# Side-chain replacements in a nanobody against 7,8-dihydroneopterin aldolase

The target was 7,8-dihydroneopterin aldolase from Cyanophyceae.

Target sequence: MDELVVRGIRAYGYTGFFDAEQELGQWFEVDMRVWVDLQPAGTSDQLGDTLDYSQAVQVVQTGIRQSRFRTIERLAADLCDRLFQHFPSLSELELTLRKLAPPIPDFSGDVSLVLRRSRP

Starting nanobody, numbered sequentially along the chain: EVQLVESGGGLVQTGGSLRLSCTASGSISGFLRVGWYRQVPGTQYELVAGIKSNGRIYYEDSVKGRFTISRDNAKNTLYLQMNSLKPEDTGMYYCAGIYEDLPGISWGQGTQVTVSS

Computed backbone of the complex, before any changes:
């Protein structure tokens, strides 16, 4: 089964433990890896045989924008659920959710969570 | 890159007032949110007041009614008026915000506020 990778999905969202985070918001970024049965080379040129990554990006961005959870764990789980609901053919998913604005001066990194999910 | 420079910290007695200023190298209106964080030694950073680009203001409960955040777009400056200061307000105060689509928080260098009893 081949791996499809989408990186750099960014949206402004209001998930956060503190009230200030839920009122003021911050940027979140998502990378995802999906495992699908990509067609063998040269056997199919049909869009129906692949996952539409533009729709996957929109599902993630909408989920981030609309959500107001207290934890990034809950947000990441919700994003995985949305992706499985939107893409019935999706069997395995690894989602990396990054909180781009931790309140730590002089820290240029991020805080991230990696979730792995298989369709039940 | 956006830079923020704070000023106005100092030593003040309980019940006194200070006004903090923060000047931005870019347009202050380019922040999706901008505000004031403080760190009391031994604690995490706490956002005490913030302004969103749409003008919505947030205050932490412990400073409501005593602190007033404002901005002057013509002077490219963010202010924090701190009244009725208490010893627990002592800490390093940082101007910080999220500028447009840049990742992370843009932080100033901080200015010390010390409230003596």
């Amino acid at each position: 089964m081949d791996e499809l990778v989408v990186r750099g999905i960014r949206a402004y969202g209001y998930t956060g433990f503190f009230d200030a985070e839920q009122e003021l918001g911050q940027w979140f970024e998502v990378d995802m890896r999906v495992w699908v049965d990509l067609q063998p080379a040269g056997t199919s040129d049909q869009l129906g045989d692949t996952l539409d990554y533009s729709q996957a990006v929109q599902v993630v961005q909408t989920g981030i924008r609309q959500s107001r959870f207290r934890t990034i764990e809950r947000l990441a789980a919700d994003l995985c659920d949305r992706l499985f609901q939107h893409f019935p053919s999706l069997s395995e998913l690894e989602l990396t959710l990054r909180k781009l604005a931790p309140p730590i001066p002089d820290f240029s990194g991020d805080v991230s969570l990696v979730l792995r999910r298989s369709r039940p | 890159e956006v830079q923020l420079v704070e000023s106005g910290g100092g030593l003040v007695q309980t019940g006194g007032s200070l006004r903090l200023s923060c000047t931005a190298s870019g347009s202050i209106s380019g922040f999706l949110r901008v505000g004031w964080y403080r760190q009391v030694p031994g604690t995490q950073y706490e956002l005490v007041a913030g302004i969103k680009s749409n003008g919505r203001i947030y205050y932490e409960d412990s400073v409501k009614g005593r602190f007033t955040i404002s901005r002057d777009n013509a002077k490219n400056t963010l202010y924090l008026q701190m009244n009725s200061l208490k010893p627990e307000d002592t800490g390093m105060y940082y101007c910080a915000g999220i500028y447009e689509d840049l990742p992370g928080i843009s932080w100033g260098q901080g200015t010390q506020v010390t409230v003596s009893s």

Every structure and binding effect described here was computed rather than measured.

## Arg33 to Phe, Leu102 to Ile

The binder's Arg33 lay against target Leu24, while its Leu102 grazed target Trp27. With Phe and Ile in their places, the candidate was far inferior by the score. It had no reliable binding pose, and neither replacement could be blamed alone.

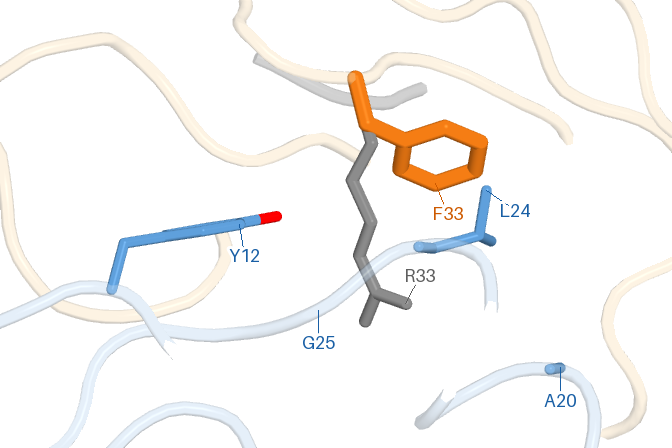
Arg33 to Phe, with the old side chain gray, the new one orange, and target Tyr12, Ala20, Leu24 and Gly25 blue. Throughout, dashed lines are the polar contacts of just the one model drawn; the description keeps to bonds found in a majority of the models.

## Lys52 to Leu

Binder Lys52 hydrogen-bonded to target Tyr14 and touched target Leu24. Leucine here was predicted to be damaging. No dependable complex emerged, but losing the amine probably cost a useful hydrogen bond.

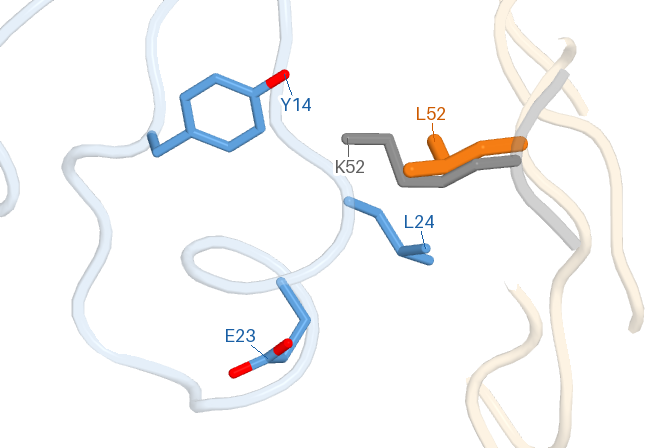
Lys52 to Leu beside target Tyr14, Glu23 and Leu24.

## Gly104 to Arg, Ile105 to Leu

In the binder's CDR3, Gly104 shared a backbone hydrogen bond with target Leu100, and Ile105 rested on target Ala101. The calculation favored the Arg and Leu pair, which became the working design.

Arg104 lay along target Ser108 and Gly109, hydrogen-bonding to their backbone, while Leu105 covered target Ala101 and Pro103. Target Arg10 lost a hydrogen bond with binder Asp101 but gained packing from the binder's own Pro103. Either the new polar bonds or the wider nonpolar contact could have helped.

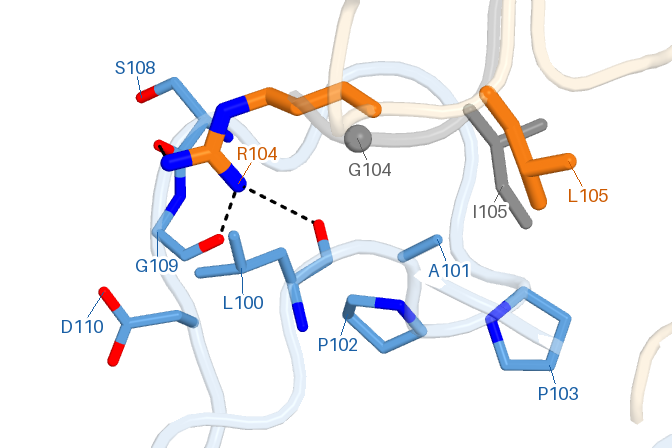
Gly104 to Arg and Ile105 to Leu, with target Leu100, Ala101, Pro103, Ser108 and Gly109.

## Asp101 to Gly, Arg104 to Leu

Binder Asp101 now only brushed target Arg10 and Trp27, whereas Arg104 held the target backbone at Ser108 and Gly109. Replacing both was computed to be unfavorable. Gly101 made no lasting contact, Leu104 met target Leu100 and Ser108, and binder Leu105 slipped off target Pro103. Leucine's inability to make arginine's hydrogen bonds may have contributed.

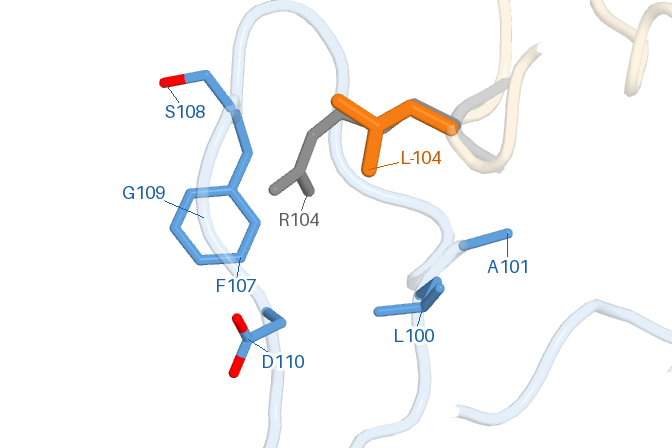
Arg104 to Leu near target Leu100, Ser108 and Gly109.

## Arg56 to Asn, Ile98 to Gln, Glu100 to Leu

On the binder, Arg56 formed a salt bridge with target Glu23, Ile98 contacted target Gln26, and Glu100 skimmed target Trp27. The triple replacement was expected to be a much weaker binder. It could not be placed with confidence; removing the charge opposite Glu23 was one possible cause.

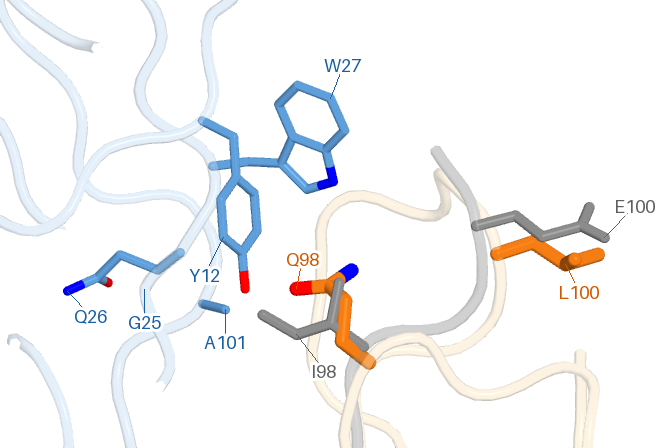
Ile98 to Gln and Glu100 to Leu, with target Tyr12, Gln26 and Trp27.

## Arg33 to Asp, Lys52 to Leu, Arg104 to Gly

All three binder residues made hydrogen bonds: Arg33 to the backbone of target Gly25, Lys52 to target Tyr14, and Arg104 to target Ser108 and Gly109. This candidate was strongly disfavored by the calculation. No convincing pose remained, perhaps because three donors had gone and an acid now lay near the target's acidic helix.

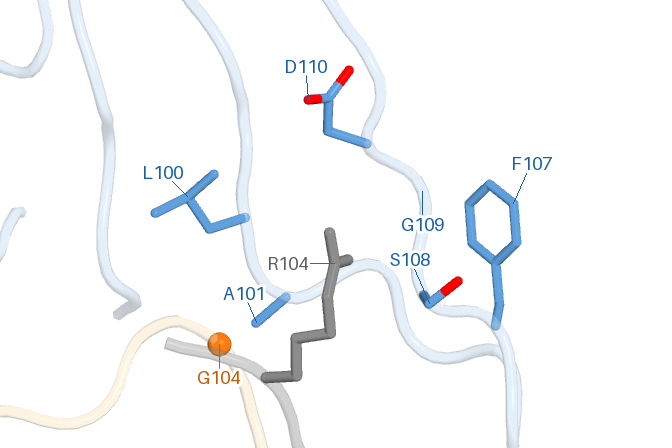
Arg104 to Gly beside target Leu100, Ser108 and Gly109.

## Leu32 to Phe, Gly50 to Arg, Tyr58 to Thr

Binder Leu32 sat against target Tyr12 and Trp27, Gly50 just reached target Leu24, and Tyr58 spanned target Asp19, Ala20, Glu23 and Leu24. Together the replacements were predicted to be severely damaging. The pose was uncertain, leaving crowding by the larger residues and loss of the tyrosine ring as plausible explanations.

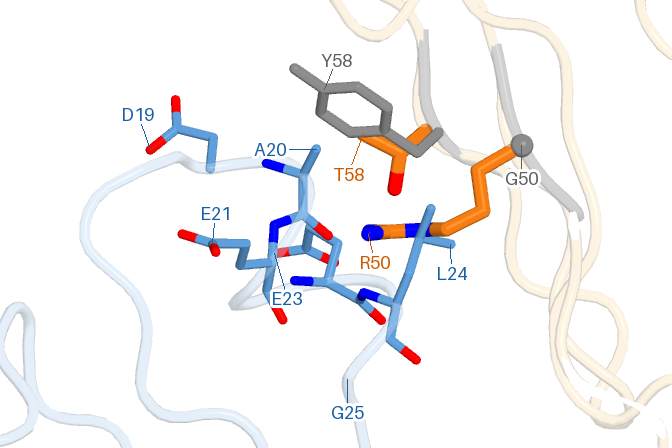
Tyr58 to Thr and Gly50 to Arg, overlaid on the earlier design's pose, with target Asp19, Ala20, Glu23 and Leu24.

## Arg33 to Tyr

Tyrosine replaced binder Arg33, which had touched target Leu24 and bonded to the backbone of target Gly25. The candidate was superior by the score and became the working design.

Tyr33 kept only the Leu24 contact. Elsewhere in the binder, Lys52 moved its hydrogen bond from target Tyr14 to the backbone of target Glu23, Ile98 gained target Tyr12, and Tyr58 left target Leu24. A ring may suit that leucine, though the earlier Phe candidate suggested that the hydroxyl or these neighboring adjustments might also matter.

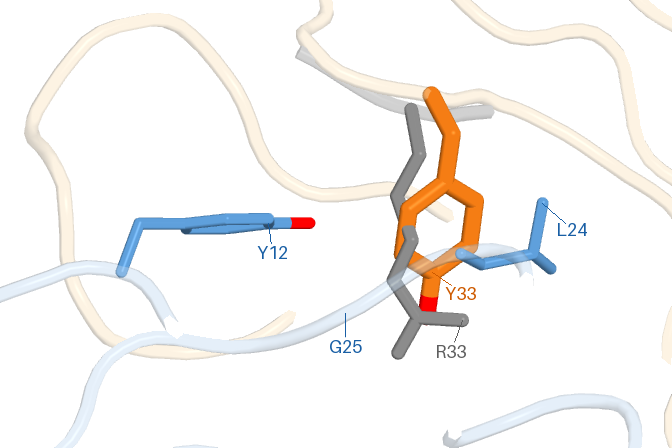
Arg33 to Tyr with target Tyr12, Leu24 and Gly25.

## Arg56 to Lys

Lysine took the place of binder Arg56, the salt-bridge partner of target Glu23. The replacement was predicted to be tolerated, with about the same result, and the working design kept arginine. Lys56 preserved the bridge, suggesting that charge mattered more than shape.

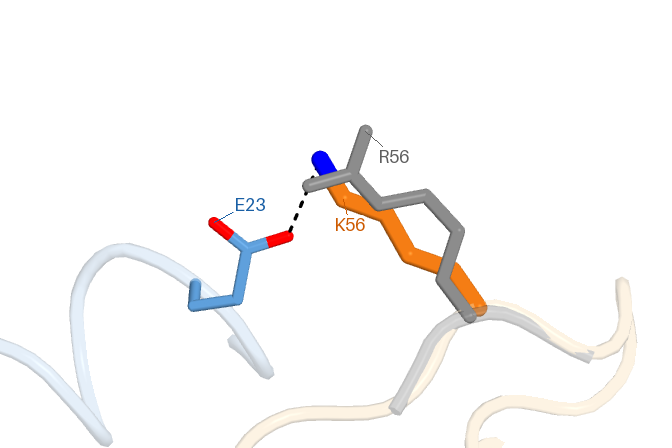
Arg56 to Lys opposite target Glu23.

## Tyr58 to Ser, Ile98 to Leu

Binder Tyr58 covered target Asp19, Ala20 and Glu23, and binder Ile98 met target Tyr12 and Gln26. The Ser and Leu combination was computed to be highly unfavorable. No trustworthy pose resulted. Serine was probably too small to cover the helix, although altered branching at position 98 could also have hurt.

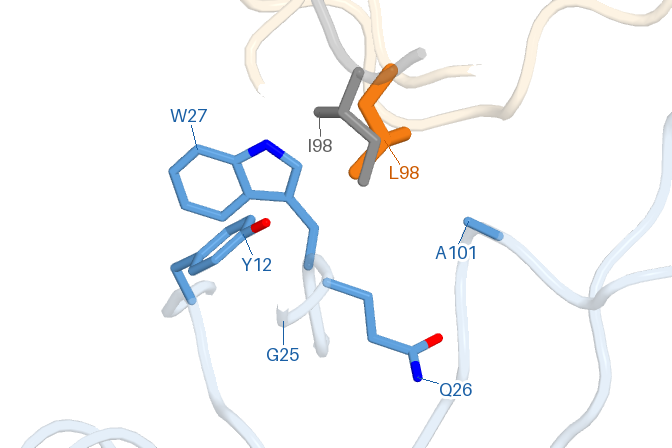
Ile98 to Leu near target Tyr12, Gln26 and Trp27.

## Tyr33 to His, Tyr58 to Phe, Leu105 to Gly

In the working design, Tyr33 touched target Leu24, Tyr58 lay along the same helix, and Leu105 covered target Ala101 and Pro103. The calculation heavily disfavored replacing all three.

His33 retained Leu24 and added hydrogen bonds to target Tyr12 and Gly25, but Phe58 reached only target Glu23 and Gly105 scarcely met Ala101. The binder also lost its Arg56 salt bridge, Tyr37's contact with target Pro103 and Ile98's with target Tyr12. These losses apparently outweighed the new bonds.

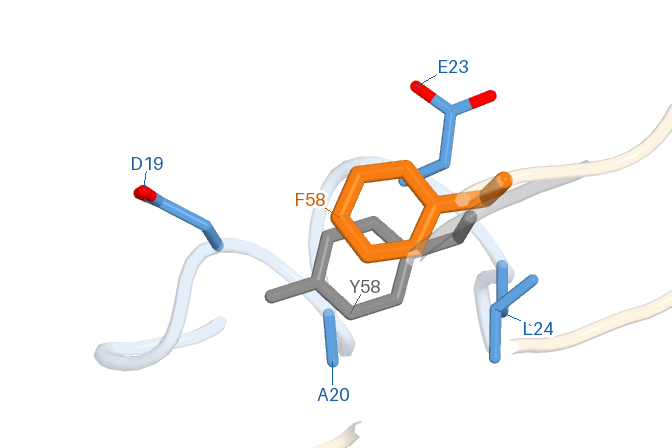
Tyr58 to Phe with target Asp19, Ala20, Glu23 and Leu24.

## Pro103 to Phe, Leu105 to Tyr

The binder's Pro103 nestled against target Arg10, Trp27 and Leu100, and its Leu105 against target Ala101 and Pro103. With aromatic rings at both positions, a much weaker binder was expected. Its placement was unresolved; the rings may have been too bulky, or the loop may have needed proline's rigidity.

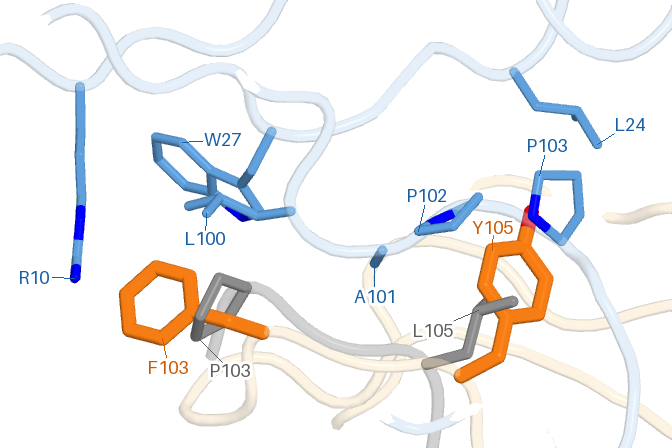
Pro103 to Phe and Leu105 to Tyr among target Arg10, Trp27, Leu100, Ala101 and Pro103.

## Leu102 to Asp, Pro103 to Arg, Leu105 to Val

This candidate changed the same two packing residues along with binder Leu102, which lightly touched target Trp27. It was markedly inferior by the score. Without a credible pose the cause stayed open, but arginine near target Arg10 could have been repelled, and valine has less reach than leucine.

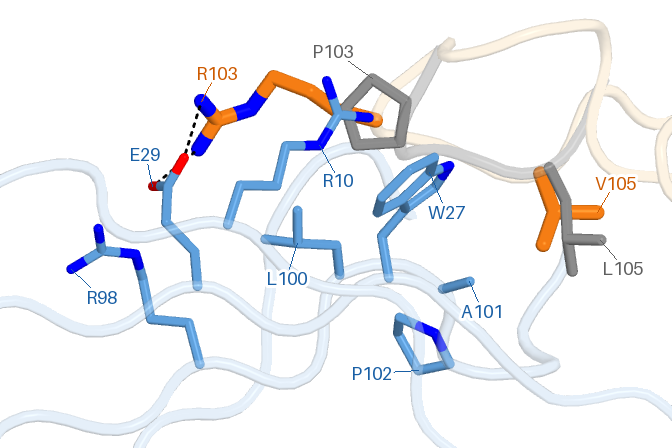
Pro103 to Arg and Leu105 to Val, with target Arg10, Trp27, Leu100 and Ala101.

## Tyr33 to Arg, Tyr58 to Trp

Binder Tyr33, on target Leu24, reverted to arginine, while binder Tyr58, on target Asp19, Ala20 and Glu23, became tryptophan. The pair was computed to be unfavorable.

Binder Arg33 and Lys52 resumed their earlier hydrogen bonds, Ile98 lost target Tyr12, and Trp58 missed Asp19. Undoing the tyrosine replacement could explain the decline, so tryptophan's own effect was unclear.

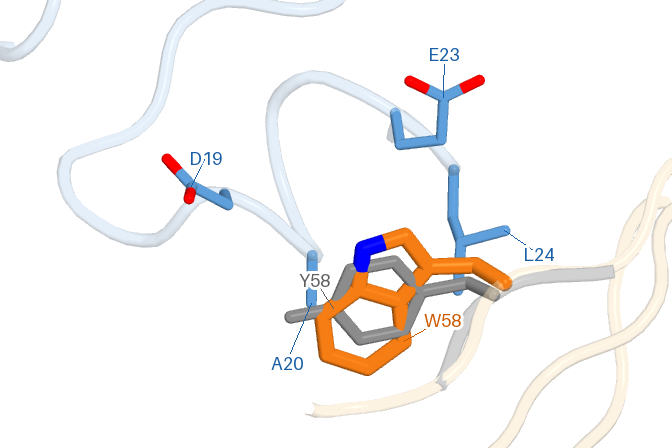
Tyr58 to Trp beside target Asp19, Ala20, Glu23 and Leu24.

## Leu32 to Ile, Asp101 to Gly, Leu102 to Ser

Binder Leu32 leaned on target Tyr12 and Trp27. Binder Asp101 and Leu102 made glancing contact with that tryptophan, and Asp101 with target Arg10 too. The replacements were predicted to be advantageous, and all three entered the working design.

Ile32 kept both aromatic partners, Gly101 had no stable contact, and Ser102 still grazed Trp27. Binder Tyr58 regained target Leu24, while Ile98 lost target Tyr12 and Arg104 lost target Ser108. These contacts did not readily explain the gain.

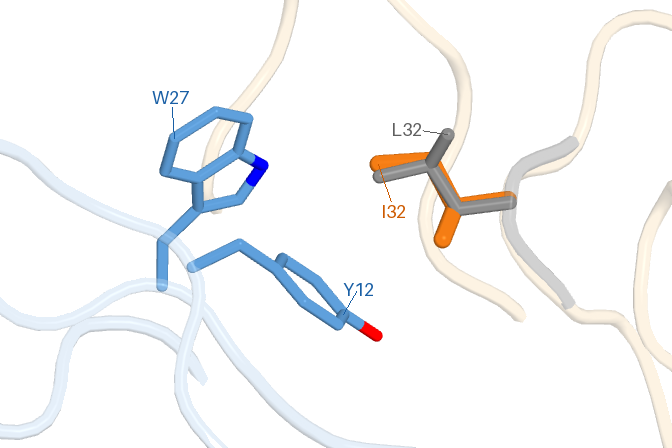
Leu32 to Ile against target Tyr12 and Trp27.

## Tyr33 to Trp, Gly50 to Asn

Binder Tyr33 pressed on target Leu24, which binder Gly50 only just reached. Enlarging both was strongly disfavored by the calculation. No reliable complex was found, possibly because there was too little room around that leucine.

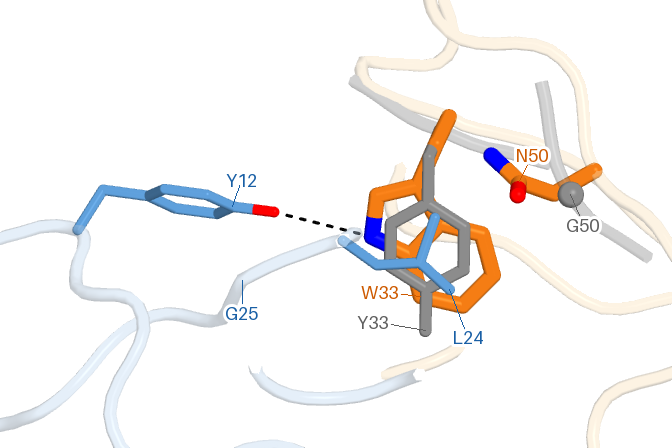
Tyr33 to Trp and Gly50 to Asn near target Tyr12, Leu24 and Gly25.

## Leu105 to Tyr

Binder Leu105, lying on target Ala101 and Pro103, was now replaced alone. Tyrosine was predicted to be very damaging. The pose became uncertain, which suggested that this small nonpolar patch could not accommodate a long, polar-tipped ring.

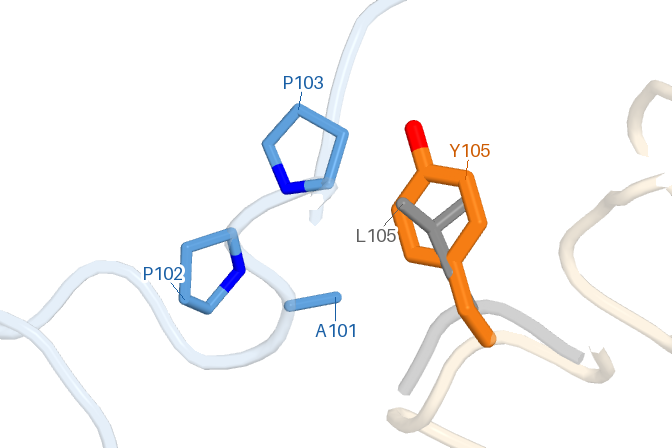
Leu105 to Tyr with target Ala101, Pro102 and Pro103.

## Ile57 to Thr, Glu100 to Arg

Neither Ile57 nor Glu100 of the binder touched the target consistently. With Thr and Arg, the candidate was roughly equal by the score and was not carried forward. Neither new residue made steady contact, which probably explained the indifference, although binder Arg104 recovered its hydrogen bond to target Ser108.

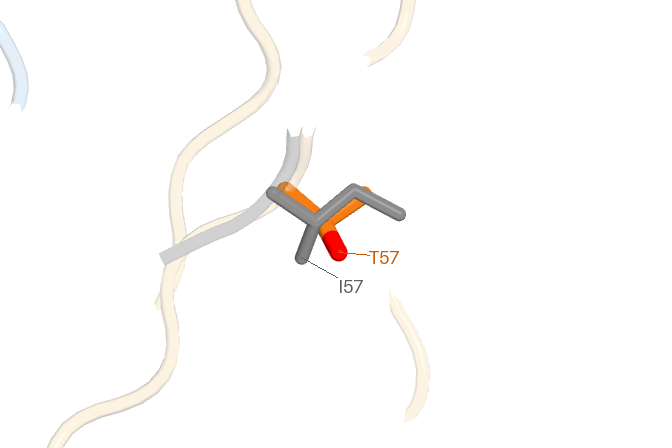
Ile57 to Thr, with no target residue near enough to draw.

## The resulting design and the target's preferences

The best design combined Leu32 to Ile, Arg33 to Tyr, Asp101 to Gly, Leu102 to Ser, Gly104 to Arg and Ile105 to Leu. It was far superior to the start by the score, and its interface was modelled with moderate confidence.

Final sequence: EVQLVESGGGLVQTGGSLRLSCTASGSISGFIYVGWYRQVPGTQYELVAGIKSNGRIYYEDSVKGRFTISRDNAKNTLYLQMNSLKPEDTGMYYCAGIYEGSPRLSWGQGTQVTVSS

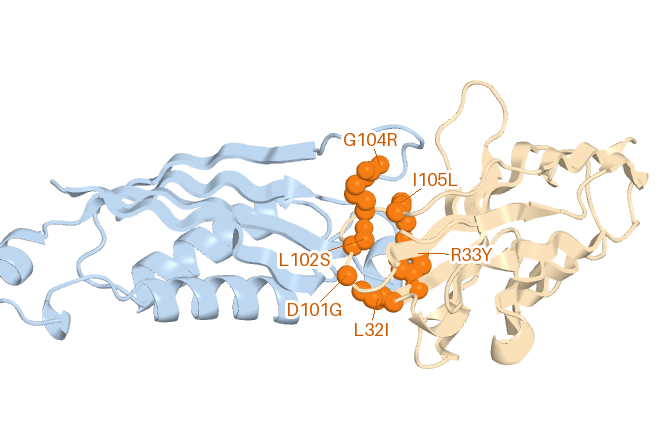
The whole final complex, with the target pale blue, the binder pale orange and the replaced side chains as orange spheres.

Against the target helix from Asp19 to Leu24, the predictions favored tyrosines at binder positions 33 and 58, a hydrogen-bonding lysine at 52, and Arg or Lys at 56 for target Glu23. On the target strands bearing Tyr12, Gln26 and Trp27, they favored designs with compact nonpolar residues: binder Ile32, Ile98 and Pro103. The target's proline-rich loop was covered by binder Leu105 and the unchanged framework aromatics Tyr37, Tyr45 and Trp107. Binder Arg104 was favored together with Leu105, but its contacts varied.

The clearest things to avoid, by these predictions, were leucine at binder position 52 and tyrosine at 105. Enlarging binder Gly50, shrinking Tyr58 and replacing Pro103 were also disfavored, though only ever tested alongside other replacements.